The site on this target, a GIY-YIG domain-containing protein from the Parcubacteria group, poses a problem of mixed chemistry. Nonpolar side chains lie among charged and polar ones, across helices, strands and loops. A binder has to cover the greasy parts without stranding polar groups away from water.

Target sequence: MFFYIYLLRSLRDERFYIGFTTDIGARLEKHNLGKVYWTKRSLPWKLVYYEAYISKMDALTREKQLKRFAKGFAQLRRRLPGTLKLQR

The starting binder is a nanobody (VHH): EVQLVESGGGLVQAGGSLRLFCAASGFITSAFQIAWLRQAPGKRREWVALITKKNKTNYADSVKDRFTISRDNAKNTVSLQMNSLKPEDTAIYFCARIEILPRTLWGQGTQVTVSS

Folding the sequences together gives this model.
Amino acid sequence: MFFYIYLLRSLRDERFYIGFTTDIGARLEKHNLGKVYWTKRSLPWKLVYYEAYISKMDALTREKQLKRFAKGFAQLRRRLPGTLKLQR
Amino acid sequence: EVQLVESGGGLVQAGGSLRLFCAASGFITSAFQIAWLRQAPGKRREWVALITKKNKTNYADSVKDRFTISRDNAKNTVSLQMNSLKPEDTAIYFCARIEILPRTLWGQGTQVTVSS
Repeated sequence: MFFYIYLLRSLRDERFYIGFTTDIGARLEKHNLGKVYWTKRSLPWKLVYYEAYISKMDALTREKQLKRFAKGFAQLRRRLPGTLKLQR
Repeated sequence: EVQLVESGGGLVQAGGSLRLFCAASGFITSAFQIAWLRQAPGKRREWVALITKKNKTNYADSVKDRFTISRDNAKNTVSLQMNSLKPEDTAIYFCARIEILPRTLWGQGTQVTVSS
């Protein structure tokens, strides 16, 4: 069983959201049904990146690193120029 | 070839109704989340409605109770029934396939114009 950290981008306003889940498909559906407080204002969302870990703790650690807002996420964005350029 | 094509747009008086269609070729709509968005000139793109793979639906507050999204698996289409139309509903309407691929699949759009 894998543990995922994932990155969503809003099709409405191009905002980003970082989350943790064991089921990306079910989690994306929950976001787009408006059932997640932090994302319901920027519907709809698409998945643009994810990382999979066999260790739950490794995934949670990674999520915290990315959510340390400007520094962690900024480093990830520098690795994704093609991905973020194609997200229209 | 994989594409979405919108149809059913047109000119309608305020209070009237229109039904938009989003026809898919090259894939089955029931395997994806499908959304309707709209954009008026000089305004930001706005989400309208979404239908999930399990046929659950969600709507923007501005269209709730007036618009209904539905899927017809036999015709491989997603439709948007728009009732009680207002001038503020005037826009180009797009359907989109939501997925994890490098880009979102969009249709070309269909114009809806609601006159006073």

Numbering runs sequentially along each chain, without an antibody scheme. Every structure and every effect on binding described here is computed, and none is measured.

At the start, the binder's CDR2 lies against the target's helical residues Glu29, Asn32 and Leu33, and Gln33 of CDR1 hydrogen-bonds to target Asn32. CDR3 reaches target Leu11, Lys46, Leu47 and Gln87, while framework Trp47 rests on target Leu43 and Pro44. Each mutant is compared with the reference, the best design up to that point. All edits are in the binder.

## Mutant 1: position 100

Ile100→Leu leaves predicted binding about the same. This CDR3 side chain still lies against target Leu47 and now also reaches target Ile24. The two isomers offer similar nonpolar bulk, which probably makes them interchangeable in this setting. The starting design remains the reference.

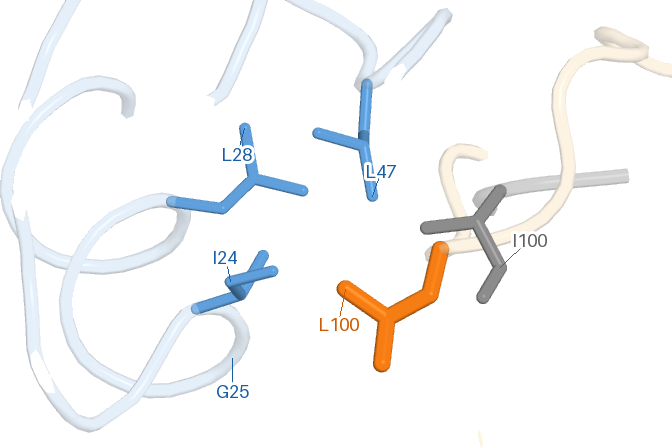
Ile100→Leu beside target Ile24, Gly25, Leu28 and Leu47, with the old side chain in gray, the new one in orange and target residues in blue. Throughout, dashed lines are the polar contacts of just the one model drawn; some don't hold up in repeat predictions, and the text doesn't count them.

## Mutant 2: positions 99 and 102

Glu99→Ala + Pro102→His makes a far better predicted binder. Neither new CDR3 residue holds a steady contact. Glu99 only grazed target Lys46 and Leu47, and the backbone hydrogen bond from Pro102 to target Gln87 disappears.

The gains lie elsewhere: binder Leu37 meets target Pro44, binder Ile100 meets target Gly25, and binder Trp106 meets target Leu11, although binder Thr104 gives up its hydrogen bond to target Lys46. Removing a charge and a rigid proline may let the loop and framework settle more closely, but the two effects cannot be separated. Both edits enter the reference.

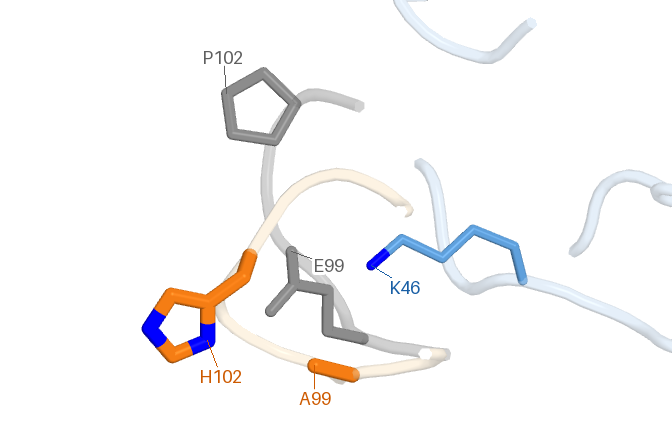
Glu99→Ala + Pro102→His near target Lys46, with the old binder laid onto the new pose.

## Mutant 3: positions 53, 57 and 103

With Lys53→Arg + Thr57→Glu + Arg103→His, the ranking hardly moves. In CDR2, Arg53 turns a glancing contact with target Glu29 into a salt bridge, and position 57 still just brushes target Leu33. In CDR3, His103 rests on target Leu86 as the arginine did. The new ion pair brings no net benefit, perhaps because water already satisfies such charges well. The reference is unchanged.

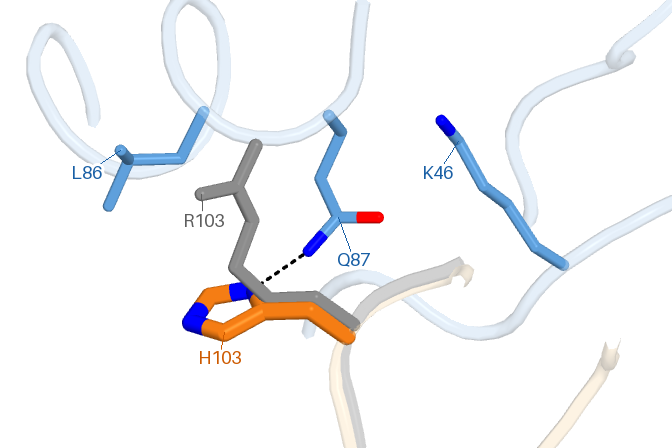
Arg103→His with target Lys46, Leu86 and Gln87.

## Mutant 4: positions 53, 56 and 101

Predicted binding is stronger with Lys53→Asn + Lys56→Arg + Leu101→Tyr. In CDR2, Arg56 keeps the lysine's packing against target Leu33 and adds a salt bridge to target Glu29. Asn53 loses its faint contact with that glutamate, while binder Lys54 now pairs with it. In CDR3, Tyr101 skims target Tyr50 where leucine had no steady partner, and Ile100 slips off target Leu47.

Arginine suits a spot where a leucine neighbours an acid, since its stem can cover one while its guanidinium reaches the other. That is a plausible source of the gain, though no mutant isolates it. All three edits are carried forward.

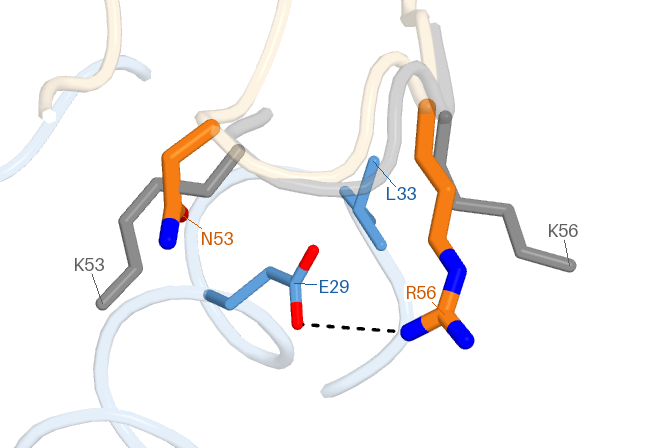
Lys53→Asn + Lys56→Arg near target Glu29 and Leu33.

## Mutant 5: positions 52 and 103

Thr52→Asn + Arg103→Ile ranks far worse, and the binder can no longer be placed reliably on the target. In the reference, Thr52 of CDR2 hydrogen-bonds to target Glu29 and lies against both it and target Leu33, while Arg103 rests on target Leu86. Asparagine lacks threonine's branched, partly nonpolar shape, which may matter here, but the change at 103 could equally be responsible. Neither edit is kept.

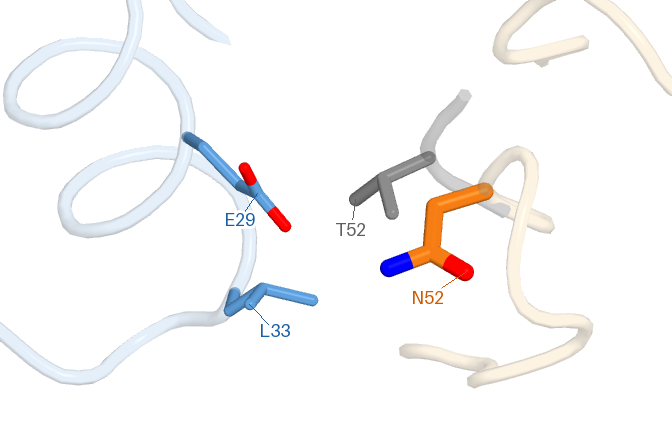
Thr52→Asn beside target Glu29 and Leu33.

## Mutant 6: positions 50, 100 and 101

Leu50→Phe + Ile100→Met + Tyr101→Trp gives a far poorer predicted binder. Each new side chain actually touches more. Phe50 in CDR2 extends from target Asn32 to Leu33, Met100 adds target Leu47 to Ile24 and Gly25, and Trp101 settles against target Tyr50. The backbone at binder positions 99 and 102 also bonds to target Lys46.

Meanwhile, CDR2 loses the links from Thr52 and Lys54 to target Glu29, and from Asn58 to the backbone of target Asn32. The added bulk may push CDR2 out of register with the helix. The reference stands.

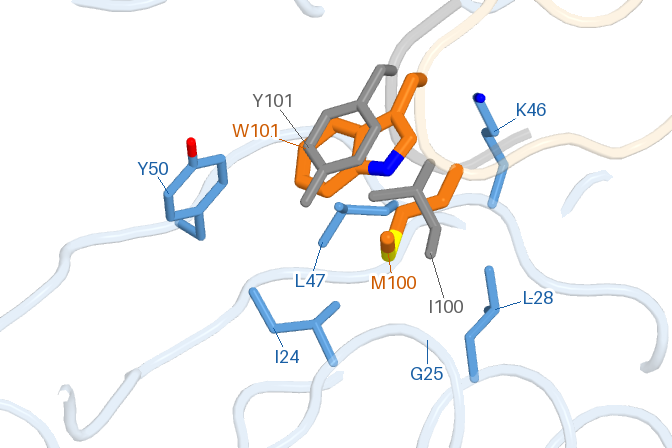
Ile100→Met + Tyr101→Trp among target Ile24, Gly25, Lys46, Leu47 and Tyr50.

## Mutant 7: position 54

Lys54→Thr makes no real difference to predicted binding. This CDR2 position trades its salt bridge with target Glu29 for a hydrogen bond and packing against the same residue. A positive charge thus seems dispensable here, at least while binder Arg56 is available to pair with the acid. The reference keeps Lys54.

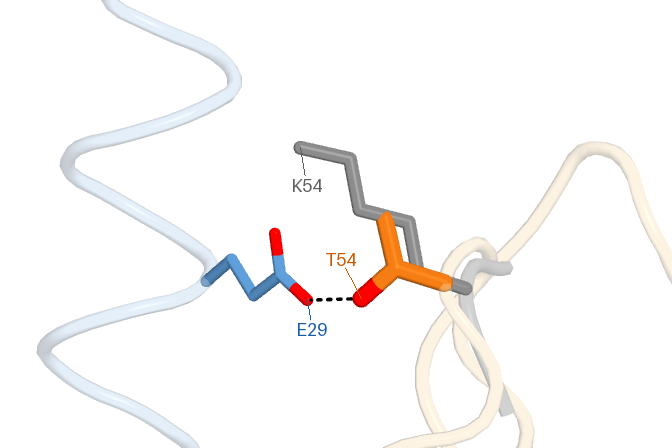
Lys54→Thr next to target Glu29.

## Mutant 8: positions 50, 56 and 104

For Leu50→Ile + Arg56→Lys + Thr104→Asp, predicted binding is weaker. Ile50 preserves the contact with target Asn32. Lys56 stays on target Leu33 but loses the bridge to target Glu29 and sits near the like charge of target Lys35. In CDR3, Asp104 abandons packing on target Leu11 for a salt bridge with target Lys46.

Binder Lys54 gains packing on target Glu29, and binder Ile100 on target Leu47, without making up the difference. Repulsion at 56 and lost nonpolar cover at 104 are both reasonable suspects. The edits are dropped.

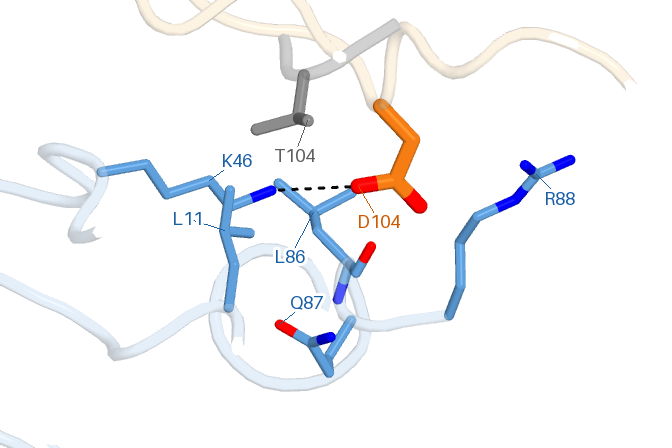
Thr104→Asp with target Leu11, Lys46, Leu86, Gln87 and Arg88.

## Mutant 9: positions 33, 98 and 101

Gln33→Thr + Ile98→Gln + Tyr101→Leu ranks far worse, with no dependable binding pose. In the reference, binder Gln33 hydrogen-bonds to target Asn32, Ile98 of CDR3 nestles against target Leu11, Pro44 and Lys46, and Tyr101 only brushes target Tyr50. Leucine at 101 was present in earlier references, so suspicion falls on the other two edits. Threonine may be too short to reach the asparagine, and glutamine puts an amide on a largely nonpolar patch. The reference stays.

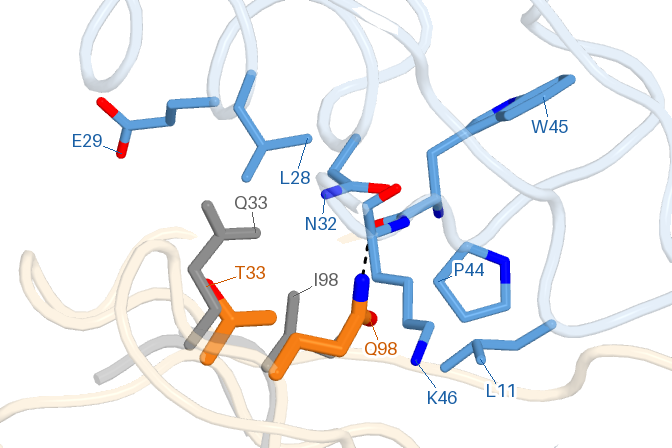
Gln33→Thr + Ile98→Gln near target Leu11, Asn32, Pro44 and Lys46.

## Mutant 10: positions 32, 100 and 104

Phe32→Asp + Ile100→Leu + Thr104→Val yields a better predicted binder. Position 32 in CDR1 has no steady contact before or after. Leu100 keeps target Gly25, exchanges target Ile24 for Leu47, and bonds through its backbone to target Lys46. Val104 retains target Leu11 and also lies against that lysine.

Binder Ala35 now meets target Pro44, the Ala99 backbone bonds to target Lys46, and binder Tyr101 reaches target Leu47, while binder Lys54 loses its salt bridge. Valine replaces threonine's hydroxyl with a methyl, which should suit a leucine and a lysine's hydrocarbon stem. Credit remains shared, however, and Leu100 alone was neutral in the starting design. This mutant becomes the reference.

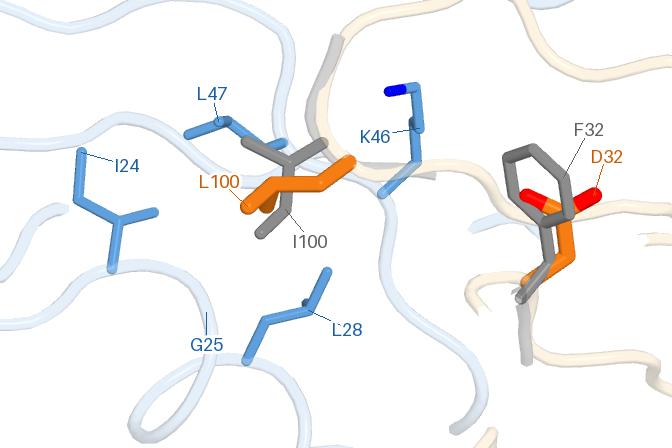
Phe32→Asp + Ile100→Leu, shown with target Ile24, Gly25, Lys46 and Leu47.

## Mutant 11: position 99

Ala99→Arg ranks level with the reference. The arginine finds no steady partner, and the backbone bonds from binder positions 99, 100 and 102 to target Lys46 vanish. Binder Trp106 leaves target Gln87, while binder Lys54 gains packing on target Glu29. Those backbone bonds therefore look less important than the structure might suggest. Ala99 stays in the reference.

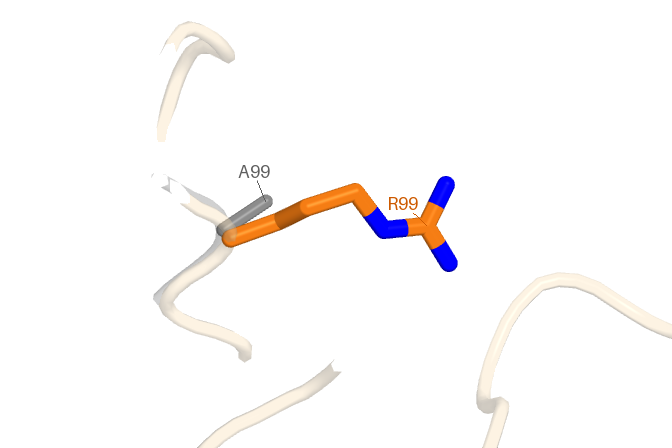
Ala99→Arg, with no target residue close enough to be drawn.

## Mutant 12: position 101

Predicted binding is essentially unchanged by Tyr101→Ala. The ring's packing against target Leu47 and Tyr50 is lost, as is the contact of binder Trp106 with target Gln87. Binder Arg103, however, now hydrogen-bonds to the backbone of target Gly82 and Lys85. Either the ring contributes little or the new bonds compensate. The reference retains Tyr101.

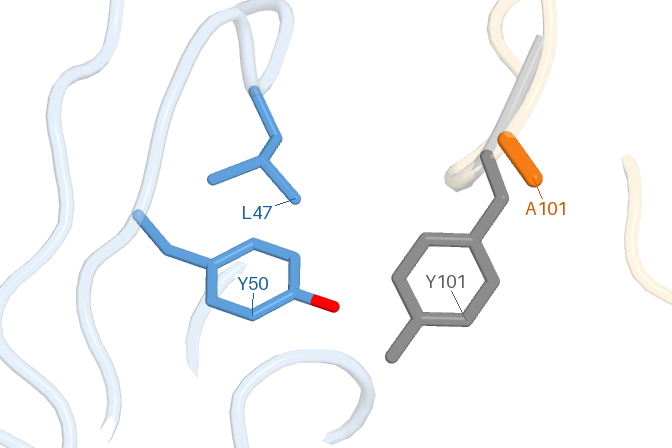
Tyr101→Ala beside target Leu47 and Tyr50.

## Mutant 13: positions 98, 100 and 101

Ile98→Leu + Leu100→Tyr + Tyr101→His is a poorer predicted binder. Leu98 keeps target Pro44 and Lys46 and gains a backbone bond with target Leu47, but lets go of target Leu11. Tyr100 lies on target Ile24 and Leu47, without the former contact with target Gly25 or the bond to target Lys46. His101 has no steady partner.

Binder Gln33 gains packing on target Leu28 and Glu29, and the binder's Arg97 backbone bonds to target Lys46, suggesting a shifted fit. Since alanine was tolerated at 101, altered shape at 98 or 100 is the likelier cause. None of these edits is retained.

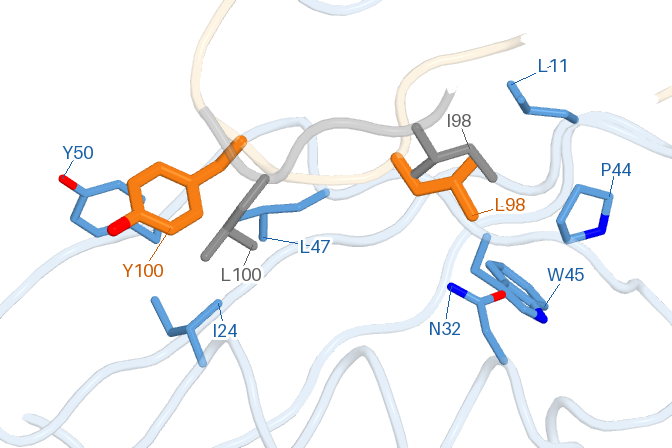
Ile98→Leu + Leu100→Tyr among target Leu11, Ile24, Pro44 and Leu47.

## Mutant 14: position 52

Thr52→Ile strengthens predicted binding. The hydrogen bond to target Glu29 goes, while packing against that residue and target Leu33 remains. Farther away, binder Arg103 bonds to the backbone of target Gly82 and Lys85, binder Tyr101 eases off target Leu47 and Tyr50, and binder Trp106 leaves target Gln87.

As a lone edit, this one earns the credit. Isoleucine keeps threonine's branching and adds hydrocarbon, so covering the leucine and the glutamate's stem appears more valuable than bonding to the acid. That reading also fits the poor showing of the mutant carrying Asn52. Ile52 joins the reference.

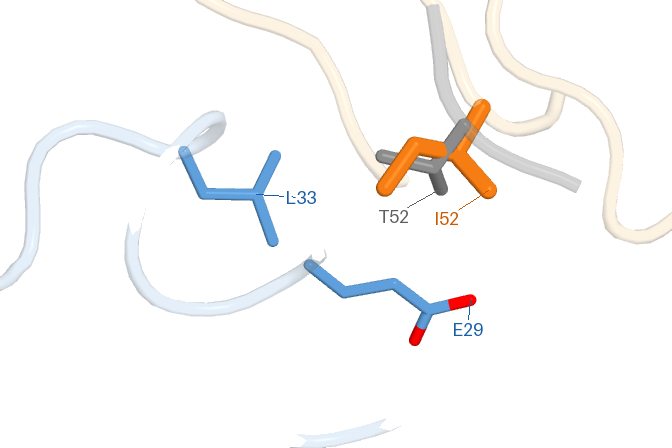
Thr52→Ile against target Glu29 and Leu33.

## Mutant 15: positions 101, 103 and 104

With Tyr101→Val + Arg103→Tyr + Val104→Asn, predicted binding is far weaker. Position 101 is marginal before and after. Tyr103 merely grazes target Gly82 and Lys85, whose backbone the arginine bonded, and Asn104 loses hold of target Leu11 and Lys46.

The disruption spreads: binder Gln33 parts from target Asn32, binder Ile98 from target Lys46, and binder Leu100 from target Gly25. New contacts from binder Asn53 to target Glu29 and binder Leu105 to target Lys46 do not compensate. The changes at 103 and 104 probably loosen CDR3, and the reference is kept.

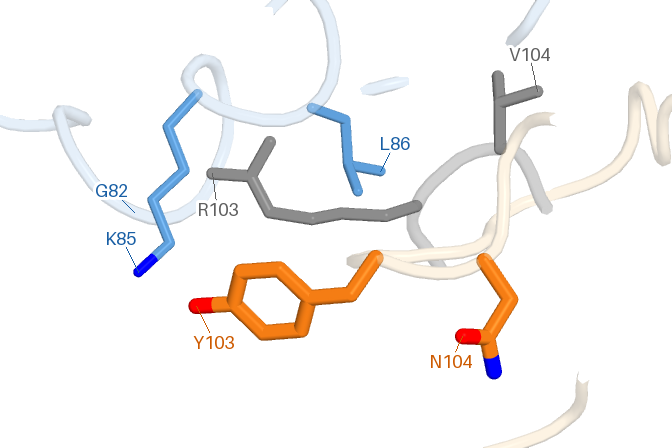
Arg103→Tyr + Val104→Asn near target Gly82, Lys85 and Leu86, with the old binder laid onto the new pose.

## Mutant 16: positions 56, 100 and 103

Arg56→Lys + Leu100→Asp + Arg103→Thr ranks far worse. Here Lys56 preserves both the bridge to target Glu29 and the packing on target Leu33, which points attention toward CDR3. Asp100 loses the leucine's contacts with target Ile24, Gly25, Lys46 and Leu47, and Thr103 loses the bonds to target Gly82 and Lys85.

Binder Tyr101 moves onto target Gly25, Leu28 and Leu47, while binder Leu37 leaves target Leu11, and binder Ile98 and Ala99 leave target Lys46. A carboxylate is costly to bury on a nonpolar patch, making Asp100 a likely but unproven cause. The reference holds.

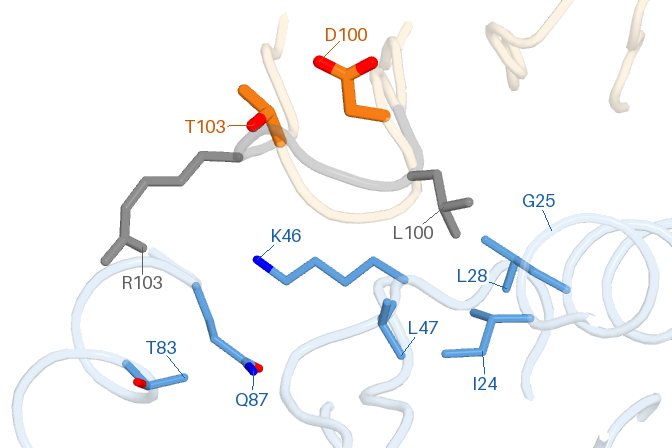
Leu100→Asp + Arg103→Thr with target Ile24, Gly25, Lys46, Leu47, Thr83 and Gln87.

## The best design and what the target wants

The best design is mutant 14, which ranks far better than the start and has a confidently predicted interface. It carries Phe32→Asp + Thr52→Ile + Lys53→Asn + Lys56→Arg + Glu99→Ala + Ile100→Leu + Leu101→Tyr + Pro102→His + Thr104→Val.

Final sequence: EVQLVESGGGLVQAGGSLRLFCAASGFITSADQIAWLRQAPGKRREWVALIINKNRTNYADSVKDRFTISRDNAKNTVSLQMNSLKPEDTAIYFCARIALYHRVLWGQGTQVTVSS

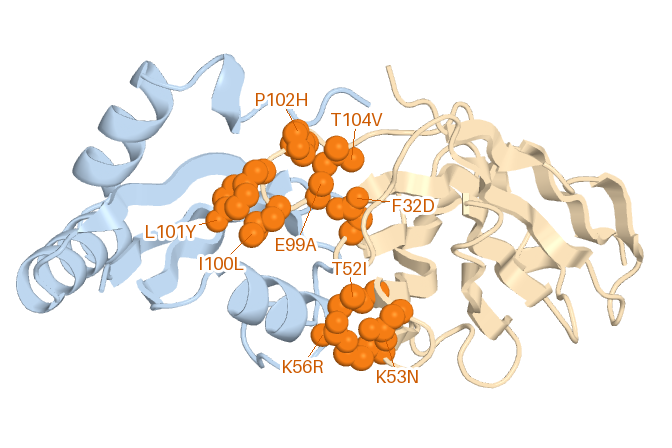
The whole final complex, with the target in pale blue, the binder in pale orange and side chains that differ from the start as orange spheres.

Along the target's helix at Glu29, Asn32 and Leu33, the predictions favor a branched nonpolar residue at binder position 52, the best-isolated gain. Around it sit the binder's Leu50, Arg56 pairing with the acid, and Gln33 and Asn58 as hydrogen-bond partners.

In CDR3, they favor aliphatic side chains: Ile98 and Val104 over target Leu11 and Lys46, and Leu100 over target Ile24, Gly25 and Leu47. Binder Arg103 reaches the target backbone at Gly82 and Lys85. The framework completes the surface, with binder Leu37, Trp47 and Trp106 covering target Leu11, Leu43 and Pro44, and binder Phe94 against target Arg88. Binder positions 54, 99 and 101 each tolerate a very different side chain, though the largest gain comes when Glu99 and Pro102 are replaced together.

The predictions argue against polar or charged residues at binder positions 98, 100 and 104, against asparagine at 52, and against bulky rings at 50 and 100, although each warning comes from combined edits. They also give little reason to add a salt bridge for its own sake, especially at the cost of nonpolar packing.